# Side-chain substitutions in a nanobody against a VapC family toxin

The target was a bacterial VapC family toxin from a type II toxin-antitoxin system, possibly a single domain of it: MLDTHVWFWYLVGSDRLPPGLRDAIDDALGELWLSPISVWELCMLDERGRVRLEPDRRSWVEEALGRLPLEEASLNREVALVSSEVELAQRDPADRFLAATALVFGLTLLTVDERLTNAPGIPTRSS

The starting binder was this 113-residue nanobody (VHH): QVQLVESGGGLVQPGRSLRLSCAASGYTISTSTVAWYRQAPGKQRELVASIVFGRLIYYADSVKGRFTISRDNGKNTVYLQMNSLKPEDTAVYYCNVDRGRYWGQGTQVTVSS

This is the structural model for those sequences.
């Protein structure tokens, strides 16, 4: 499962993405997952002017999702319940939902965020 | 053999424009992710603009509205049009393809009075 930044960095070709994670994504094509929370986070970055997506955020996201094969890790009731139980150093709601989603779906979260990689019981890969 | 050759850099006054080119050989850019990066002295390299999957465009906040990424598939070339240049845009500019796999040598842009 890709976290939001890992997903975006892979798409745009950012060198902020560690080469080990880029290679892991390339090797796992057809086995990758994405939460709807990551789609929402990217839309908020564009809305707040932190990135500019052309032609528009909806078209950008729809084309990107059509081109990179990702399974949807759905935001369901169990994810919502588990998100209230995760122990994270910060209270970012998006991070809680991403961590909970990885647990509920039995996925490894690809992330470089130390707050997630240091979280007890959350399976992560950072390289 | 993949080669990327940047050109079009130089010394310009603030408020002027430059157009950078990146000619690719041994790699077809029409359906790939291509990007422009820059690195100022003593700073981390930053992504400036990219064309994702050959048609989706991203700009960094620092350059939106001033810079335009484009390509000419017939020439297998990607461009960066840089308008309203500021001293803060002074950097070595690199083109990149295949999400960081292939890099050009860079072209210097200096914005100074």
């Amino acid at each position: 499962m890709l976290d939001t930044h890992v997903w975006f960095w892979y798409l745009v070709g950012s060198d902020r993405l560690p080469p080990g994670l880029r290679d892991a994504i390339d090797d796992a094509l057809g086995e990758l997952w994405l939460s709807p929370i990551s789609v929402w986070e990217l839309c908020m970055l564009d809305e707040r002017g932190r990135v500019r997506l052309e032609p528009d955020r909806r078209s950008w996201v729809e084309e990107a999702l059509g081109r990179l094969p990702l399974e949807e890790a759905s935001l369901n009731r169990e994810v919502a319940l588990v998100s209230s139980e995760v122990e994270l150093a910060q209270r970012d709601p998006a991070d809680r939902f991403l961590a909970a989603t990885a647990l509920v779906f039995g996925l490894t979260l690809l992330t470089v965020d130390e707050r997630l990689t240091n979280a007890p019981g959350i399976p992560t890969r950072s390289s | 053999q993949v080669q990327l050759v940047e050109s079009g850099g130089g010394l310009v006054q603030p408020g002027r424009s430059l157009r950078l080119s990146c000619a690719a050989s041994g790699y077809t850019i029409s359906t790939s992710t291509v990007a422009w990066y820059r690195q100022a002295p003593g700073k981390q390299r930053e992504l400036v603009a990219s064309i994702v999957f050959g048609r989706l465009i991203y700009y960094a906040d620092s350059v939106k509205g001033r810079f335009t990424i484009s390509r000419d598939n017939g020439k297998n070339t990607v461009y960066l049009q840089m308008n309203s240049l500021k001293p803060e845009d002074t950097a070595v500019y690199y083109c990149n393809v295949d999400r960081g796999r292939y890099w050009g040598q860079g072209t210097q842009v200096t914005v100074s009075s």

The site on the target combined a nonpolar helical patch (Phe8, Tyr10, Leu11, Val12, Trp60 and Ala64) with a short loop (Gly13, Ser14 and Asp15). Around these lay the charged residues Arg22, Asp23, Asp26, Arg52, Glu54, Glu63 and Arg67. The nanobody approached with much of CDR2, part of CDR3 and several framework side chains.

Every structure and binding outcome here was computed by a predictive model, and none was measured. Residues are numbered sequentially along each chain, without an antibody numbering scheme. All substitutions were in the binder, and each design was built on and compared with the baseline, meaning the best design up to that point.

## L56F

Once L56F was made, the predicted interaction with the target was severely undermined. Leu56, in CDR2, had rested against the target's Trp60, Glu63 and Ala64, whereas the phenylalanine version could not be placed with confidence. Both side chains are hydrophobic, so shape was the likely problem: a broad, rigid ring may not fit where a branched leucine did.

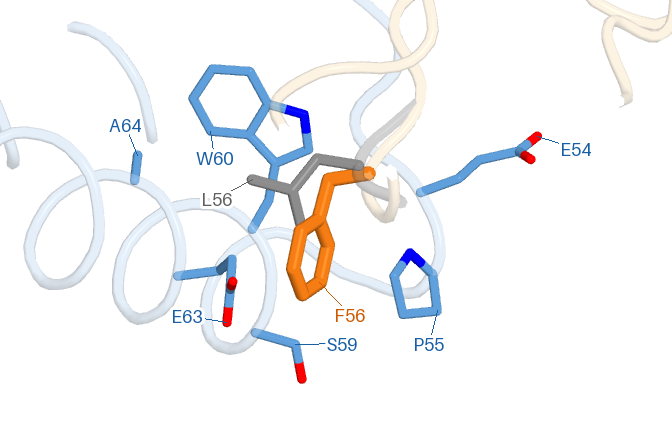
L56F beside the target's Trp60, Glu63 and Ala64, with the old side chain in gray, the new one in orange and target residues in blue. Only one of the repeated predictions is pictured each time, with dashes for its possible hydrogen bonds; a bond that most other predictions lack is treated as absent in the text.

## S50T/I57V

There was reason to expect that S50T/I57V made binding neither stronger nor weaker. In CDR2, Thr50 preserved the serine's hydrogen bond to the backbone of the target's Val12 and, with its extra methyl group, also packed against that residue. Val57 kept the backbone pairing with the target's Glu54 but lost the isoleucine's packing there and its backbone hydrogen bond to Trp60. A small gain may have offset a small loss, or neither mattered much. The baseline stayed unchanged.

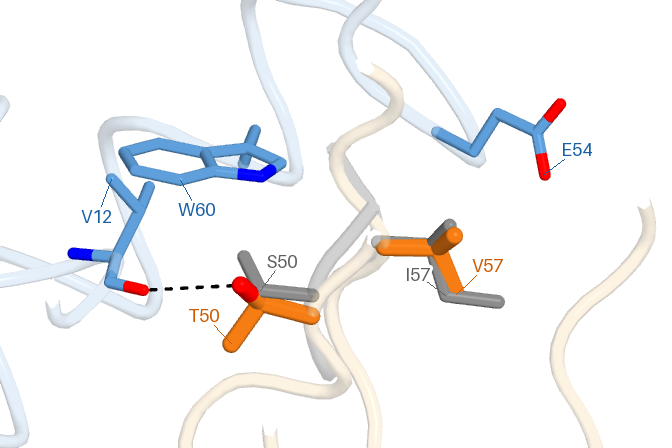
S50T and I57V with the target's Val12, Glu54 and Trp60.

## A35L/Y59G

Upon A35L/Y59G, the complex was predicted to form less readily. Ala35, in CDR1, had made no consistent contact with the target. Tyr59, in CDR2, had paired its backbone with the target's Arg52 and leaned on Arg52 and Glu54. The model found no reliable arrangement for the new design. Glycine could have loosened the strand while removing the ring, or leucine could have crowded its neighbors; the two effects could not be separated.

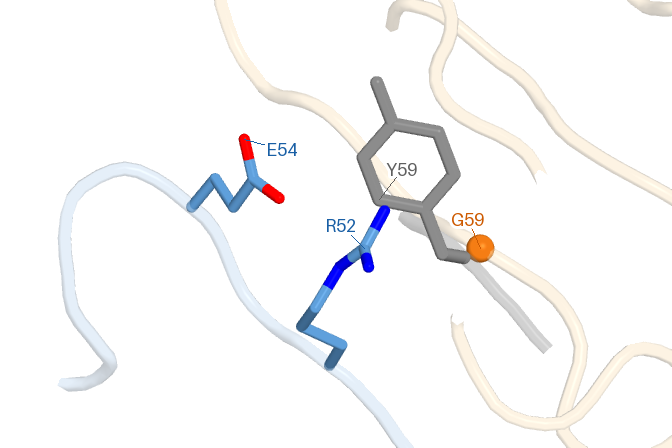
Y59G with the target's Arg52 and Glu54.

## I57K

Against the target, the I57K form was predicted to perform better than the baseline. Lys57 retained the backbone hydrogen bonds to the target's Glu54 and Trp60, although the isoleucine's packing on Glu54 disappeared. Elsewhere, the binder's Val52 gained contact with the target's Trp60, and the binder's Arg99 with Arg22.

A positive charge near Glu54 is chemically reasonable, but no salt bridge appeared, so the benefit may have come from a small shift in how the nanobody sat. I57K was carried forward.

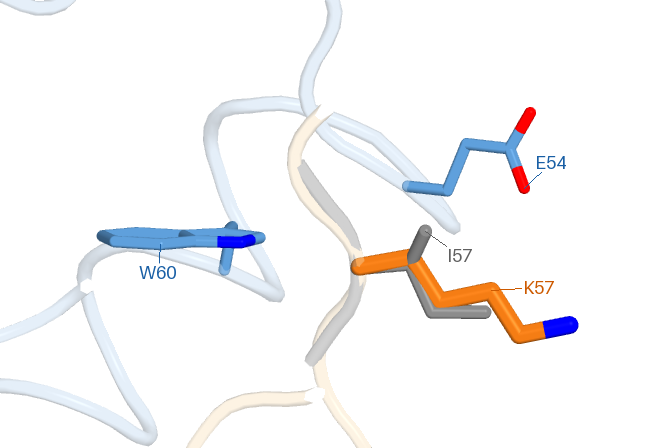
I57K with the target's Glu54 and Trp60.

## F53G/G100Q

At a quick look, F53G/G100Q seemed to hurt predicted binding. Phe53, in CDR2, had packed against the target's Leu11 and Arg67 and made a backbone hydrogen bond to Arg67, which glycine only grazed. In CDR3, Gly100 had hardly reached the target's Arg22, while Gln100 hydrogen-bonded to the Gly13 backbone and lay against Asp15.

The binder's Thr31 and Thr33 picked up hydrogen bonds, but its Leu47, Val52 and Arg99 lost packing on the target's Val12, Trp60 and Arg22, respectively. The added polar contacts apparently did not make up for the lost packing.

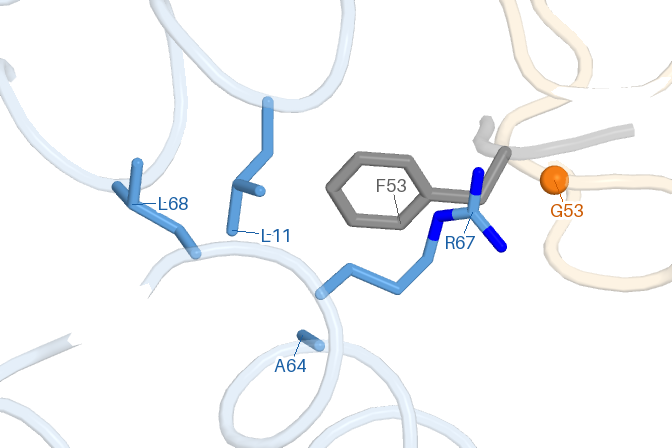
F53G with the target's Leu11, Ala64, Arg67 and Leu68.

## T33L/G54P

Once T33L/G54P was introduced, the modelled interaction was badly weakened. Thr33, in CDR1, had touched the target's Val12, and Gly54, in CDR2, had no lasting contact. No trustworthy complex emerged. Leucine adds bulk and proline restricts the backbone, so either could have disturbed the fit, and this design alone could not say which.

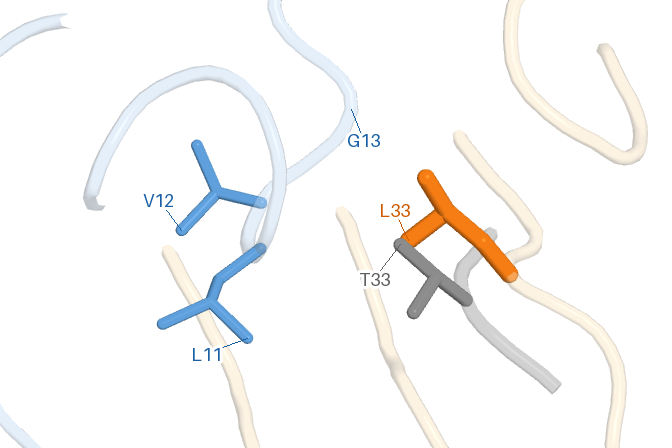
T33L with the target's Leu11, Val12 and Gly13.

## G100Q

There was reason to expect that G100Q alone made binding weaker. The glutamine hydrogen-bonded to the backbone of the target's Ser14 and packed on Asp15, and the binder's Phe53 reached the target's Ala64. However, the contacts that had arrived with I57K, binder Val52 on Trp60 and binder Arg99 on Arg22, both vanished. Making room for the glutamine may have nudged the nanobody out of its better position.

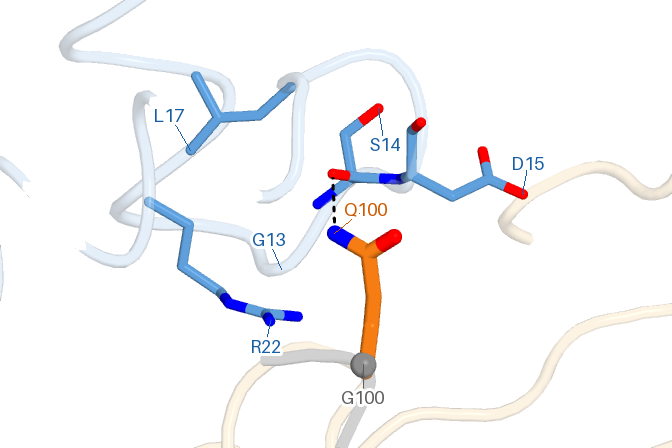
G100Q with the target's Gly13, Ser14, Asp15 and Arg22.

## G54P/G100Q

Upon G54P/G100Q, the complex was computed to form far less readily. Neither glycine had offered much direct contact, yet replacing both left the binding geometry unresolved. Since G100Q alone had still given a defined complex, the proline was the likely source of the extra damage, perhaps by distorting the CDR2 turn.

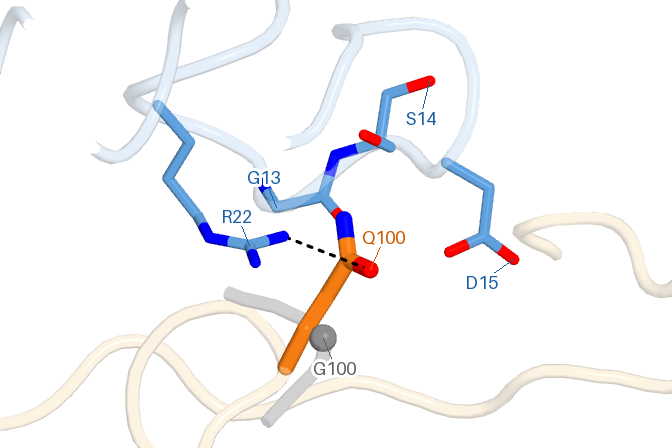
G100Q with the target's Gly13, Ser14, Asp15 and Arg22.

## V52L

The V52L form was predicted to perform on a par with the baseline. In CDR2, Leu52 covered the same target residues as the valine: Leu11, Val12 and Trp60. The binder's Thr33 also gained a hydrogen bond to the Leu11 backbone. This hydrophobic patch seemed to accept either aliphatic side chain, and the substitution was not adopted at this point.

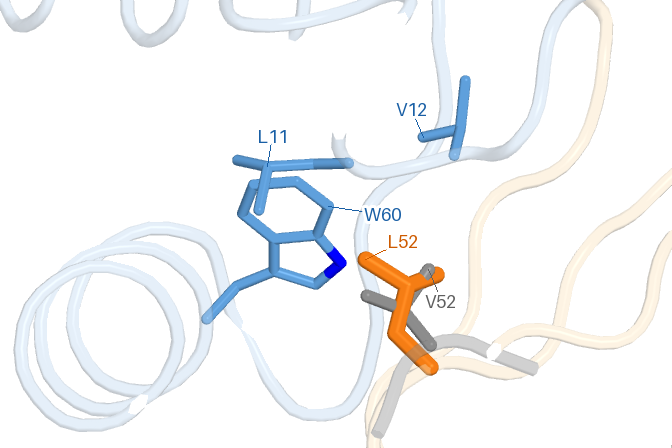
V52L with the target's Leu11, Val12 and Trp60.

## R55S/G100Q

On a first pass, R55S/G100Q seemed to hurt modelled binding. Arg55, in CDR2, had formed a salt bridge with the target's Glu63 but also sat near the like-charged Arg67. Ser55 gave up both the attraction and the repulsion, only brushing Glu63. Gln100 again met the target's Ser14 and Asp15, with the same gains and losses elsewhere as G100Q alone. The glutamine could therefore account for the decline without any penalty from the serine.

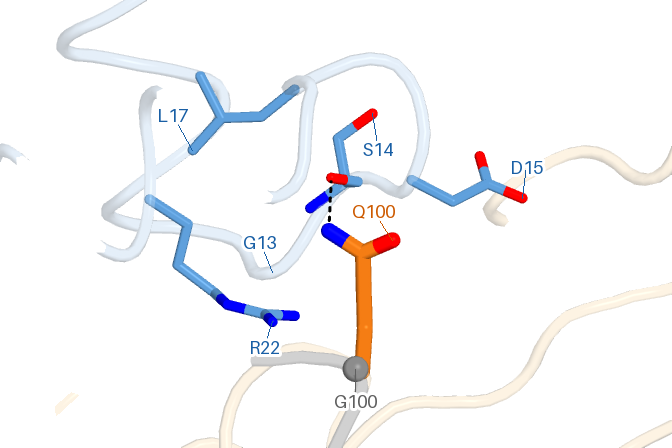
G100Q with the target's Gly13, Ser14, Asp15 and Arg22.

## T33L/G100Q

Once T33L/G100Q was made, the predicted interaction was strengthened. Leu33 extended the threonine's contact with the target's Val12 to include Gly13. Gln100 hydrogen-bonded to the backbone of that same Gly13 and packed on Asp15. The binder's Phe53 reached the target's Ala64, this time without the losses seen with G100Q alone.

Adding leucine had turned an unfavorable substitution into a favorable pair, possibly because the two side chains held the target's loop together. T33L was never tried alone, so whether it needed the glutamine remained unknown. Both joined I57K in the baseline.

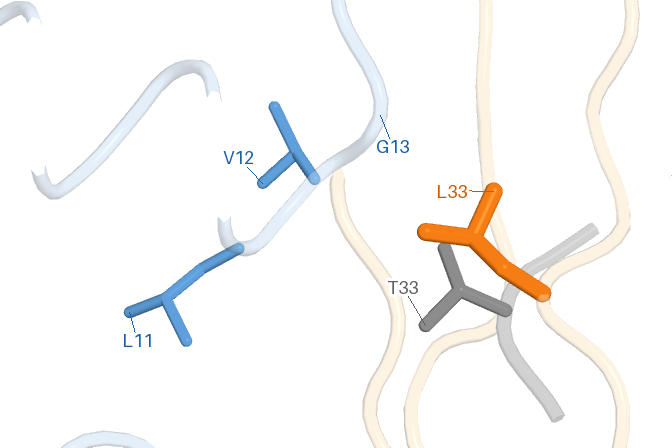
T33L with the target's Leu11, Val12 and Gly13.

## V52L/R55S

There was reason to expect that V52L/R55S made binding stronger. In this baseline, Val52 had packed on the target's Val12, and Leu52 moved that contact to Leu11. Ser55 exchanged the arginine's salt bridge for hydrogen bonds to both Glu63 and Arg67 of the target. A small, neutral hydroxyl can donate and accept, which plausibly suited this pair of opposite charges.

There were costs: the binder's Phe53 lost its contacts with Leu11 and Ala64 and its backbone bond to Arg67, and the binder's Lys64 came near the target's like-charged Arg52. Neither substitution was isolated on this baseline, so the credit belonged to the pair, and both were kept.

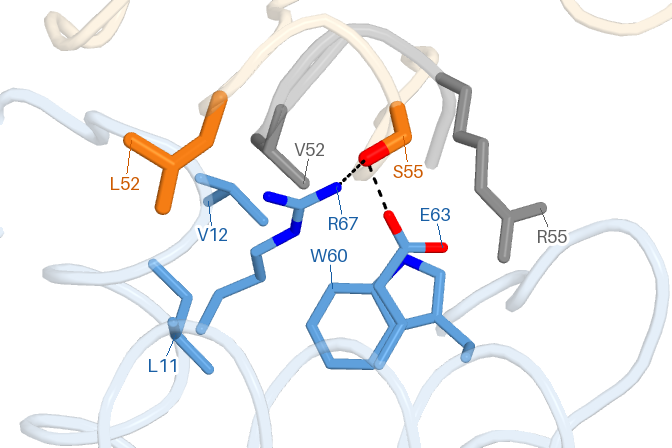
V52L and R55S with the target's Leu11, Val12, Trp60, Glu63 and Arg67.

## G54P

Upon G54P alone, the complex was predicted to form much less readily. Gly54 had no steady partner on the target, yet the proline version could not be positioned reliably. This pointed to a structural role, since glycine allows turn conformations that proline's ring forbids. It also suggested that proline could explain the earlier T33L/G54P result.

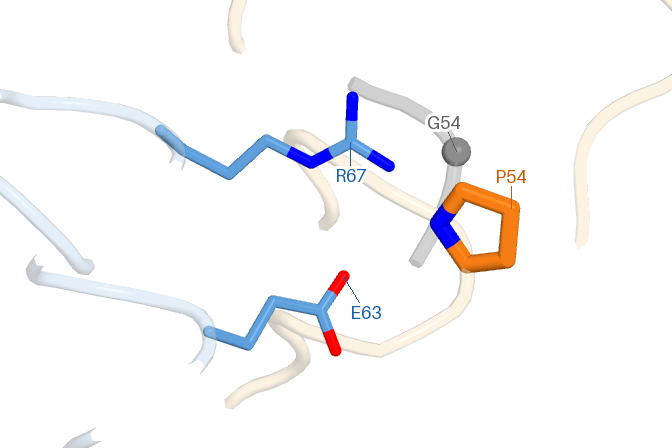
G54P, laid onto the earlier design's pose, with the target's Glu63 and Arg67.

## F53G/G54P

The F53G/G54P form was predicted to perform worse than the baseline. Gly53 lost the ring's packing on the target's Arg67, and Pro54 only skimmed Glu63 and Arg67. The binder's Leu52 moved against Arg67, while its Ser55 lost the hydrogen bond to Glu63. The decline was milder than with G54P alone, perhaps because a neighboring glycine gave the turn some freedom back.

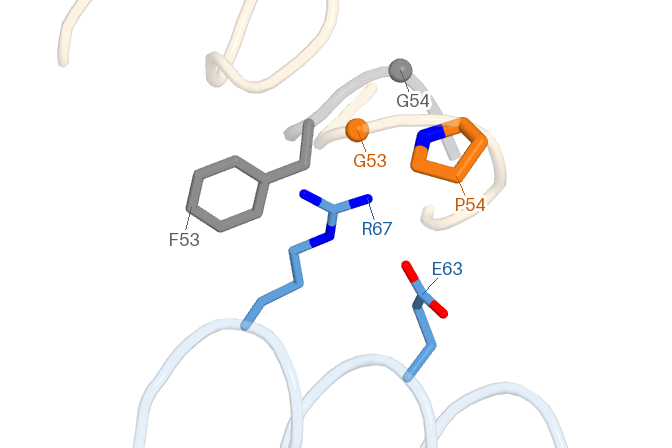
F53G and G54P with the target's Glu63 and Arg67.

## F53G

At first glance, F53G alone seemed to hurt predicted binding severely. Phe53 had lain against the target's Arg67, a favorable partner for an aromatic ring, and glycine left almost no contact. The binder's Leu52 again reached Arg67 but apparently could not replace the ring. The contacts did not explain why this penalty exceeded that of F53G/G54P.

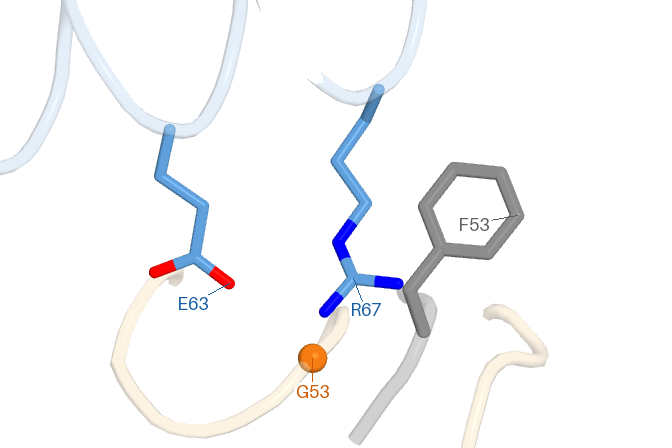
F53G with the target's Glu63 and Arg67.

## Y58T/R101Q

Once Y58T/R101Q was made, the computed interaction was greatly undermined. Tyr58, in CDR2, had covered the target's Phe8 and Val12. Arg101, in CDR3, had formed salt bridges with the target's Asp23 and Asp26 while resting against the like-charged Arg22. The new design had no dependable placement. Threonine removed a large aromatic surface and glutamine removed a charge, so either or both could have been responsible.

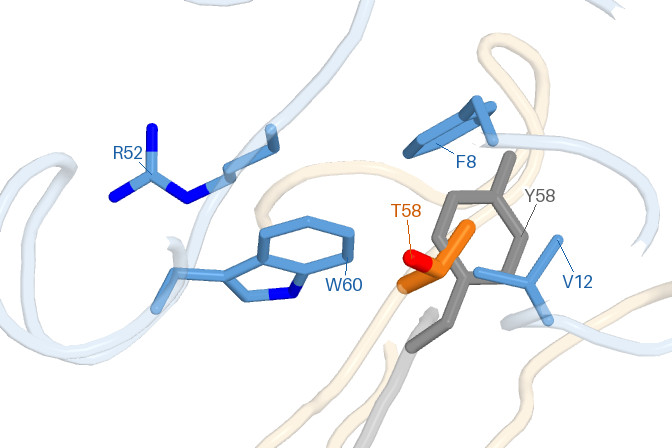
Y58T with the target's Phe8, Val12, Arg52 and Trp60.

## The resulting nanobody

The best design overall carried T33L/V52L/R55S/I57K/G100Q. Its interface was modelled with confidence, and it was predicted to bind far better than the starting nanobody.

Its sequence was: QVQLVESGGGLVQPGRSLRLSCAASGYTISTSLVAWYRQAPGKQRELVASILFGSLKYYADSVKGRFTISRDNGKNTVYLQMNSLKPEDTAVYYCNVDRQRYWGQGTQVTVSS

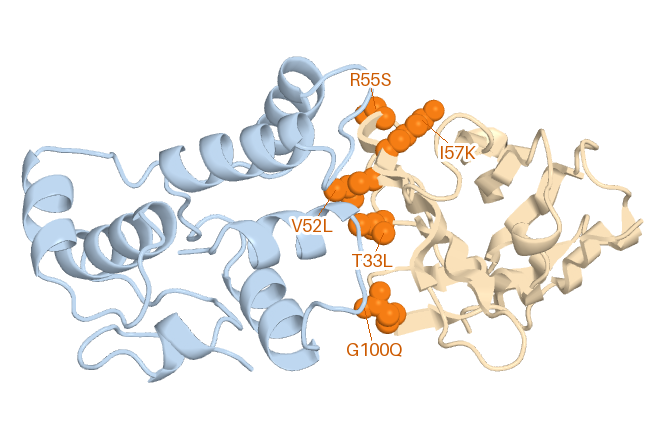
The whole final complex, with the target in pale blue, the binder in pale orange and side chains that differ from the start as orange spheres.

## What this target wants from a binder

The predictions favored well-fitted hydrophobic cover for the target's nonpolar patch. Binder Leu33 covered Val12 and Gly13, an aliphatic residue at 52 met Leu11, and Leu56 sat on Trp60 and Ala64. Tyr58 covered Phe8 and Val12, although it was only changed together with Arg101.

Around that patch, they favored hydrogen bonds to the target's exposed backbone, from the binder's Tyr37, Arg99, a small hydroxyl residue at 50 and, when accompanied by Leu33, Gln100. At the charged edges, the preferred binder residues were Phe53 against Arg67, Ser55 (adopted with Leu52) between Glu63 and Arg67, Lys57 near Glu54 and Trp60, and Arg101 facing Asp23 and Asp26.

The predictions argued against phenylalanine at binder position 56, glycine at 53, proline at 54, glutamine at 100 without Leu33, and the pairs A35L/Y59G and Y58T/R101Q.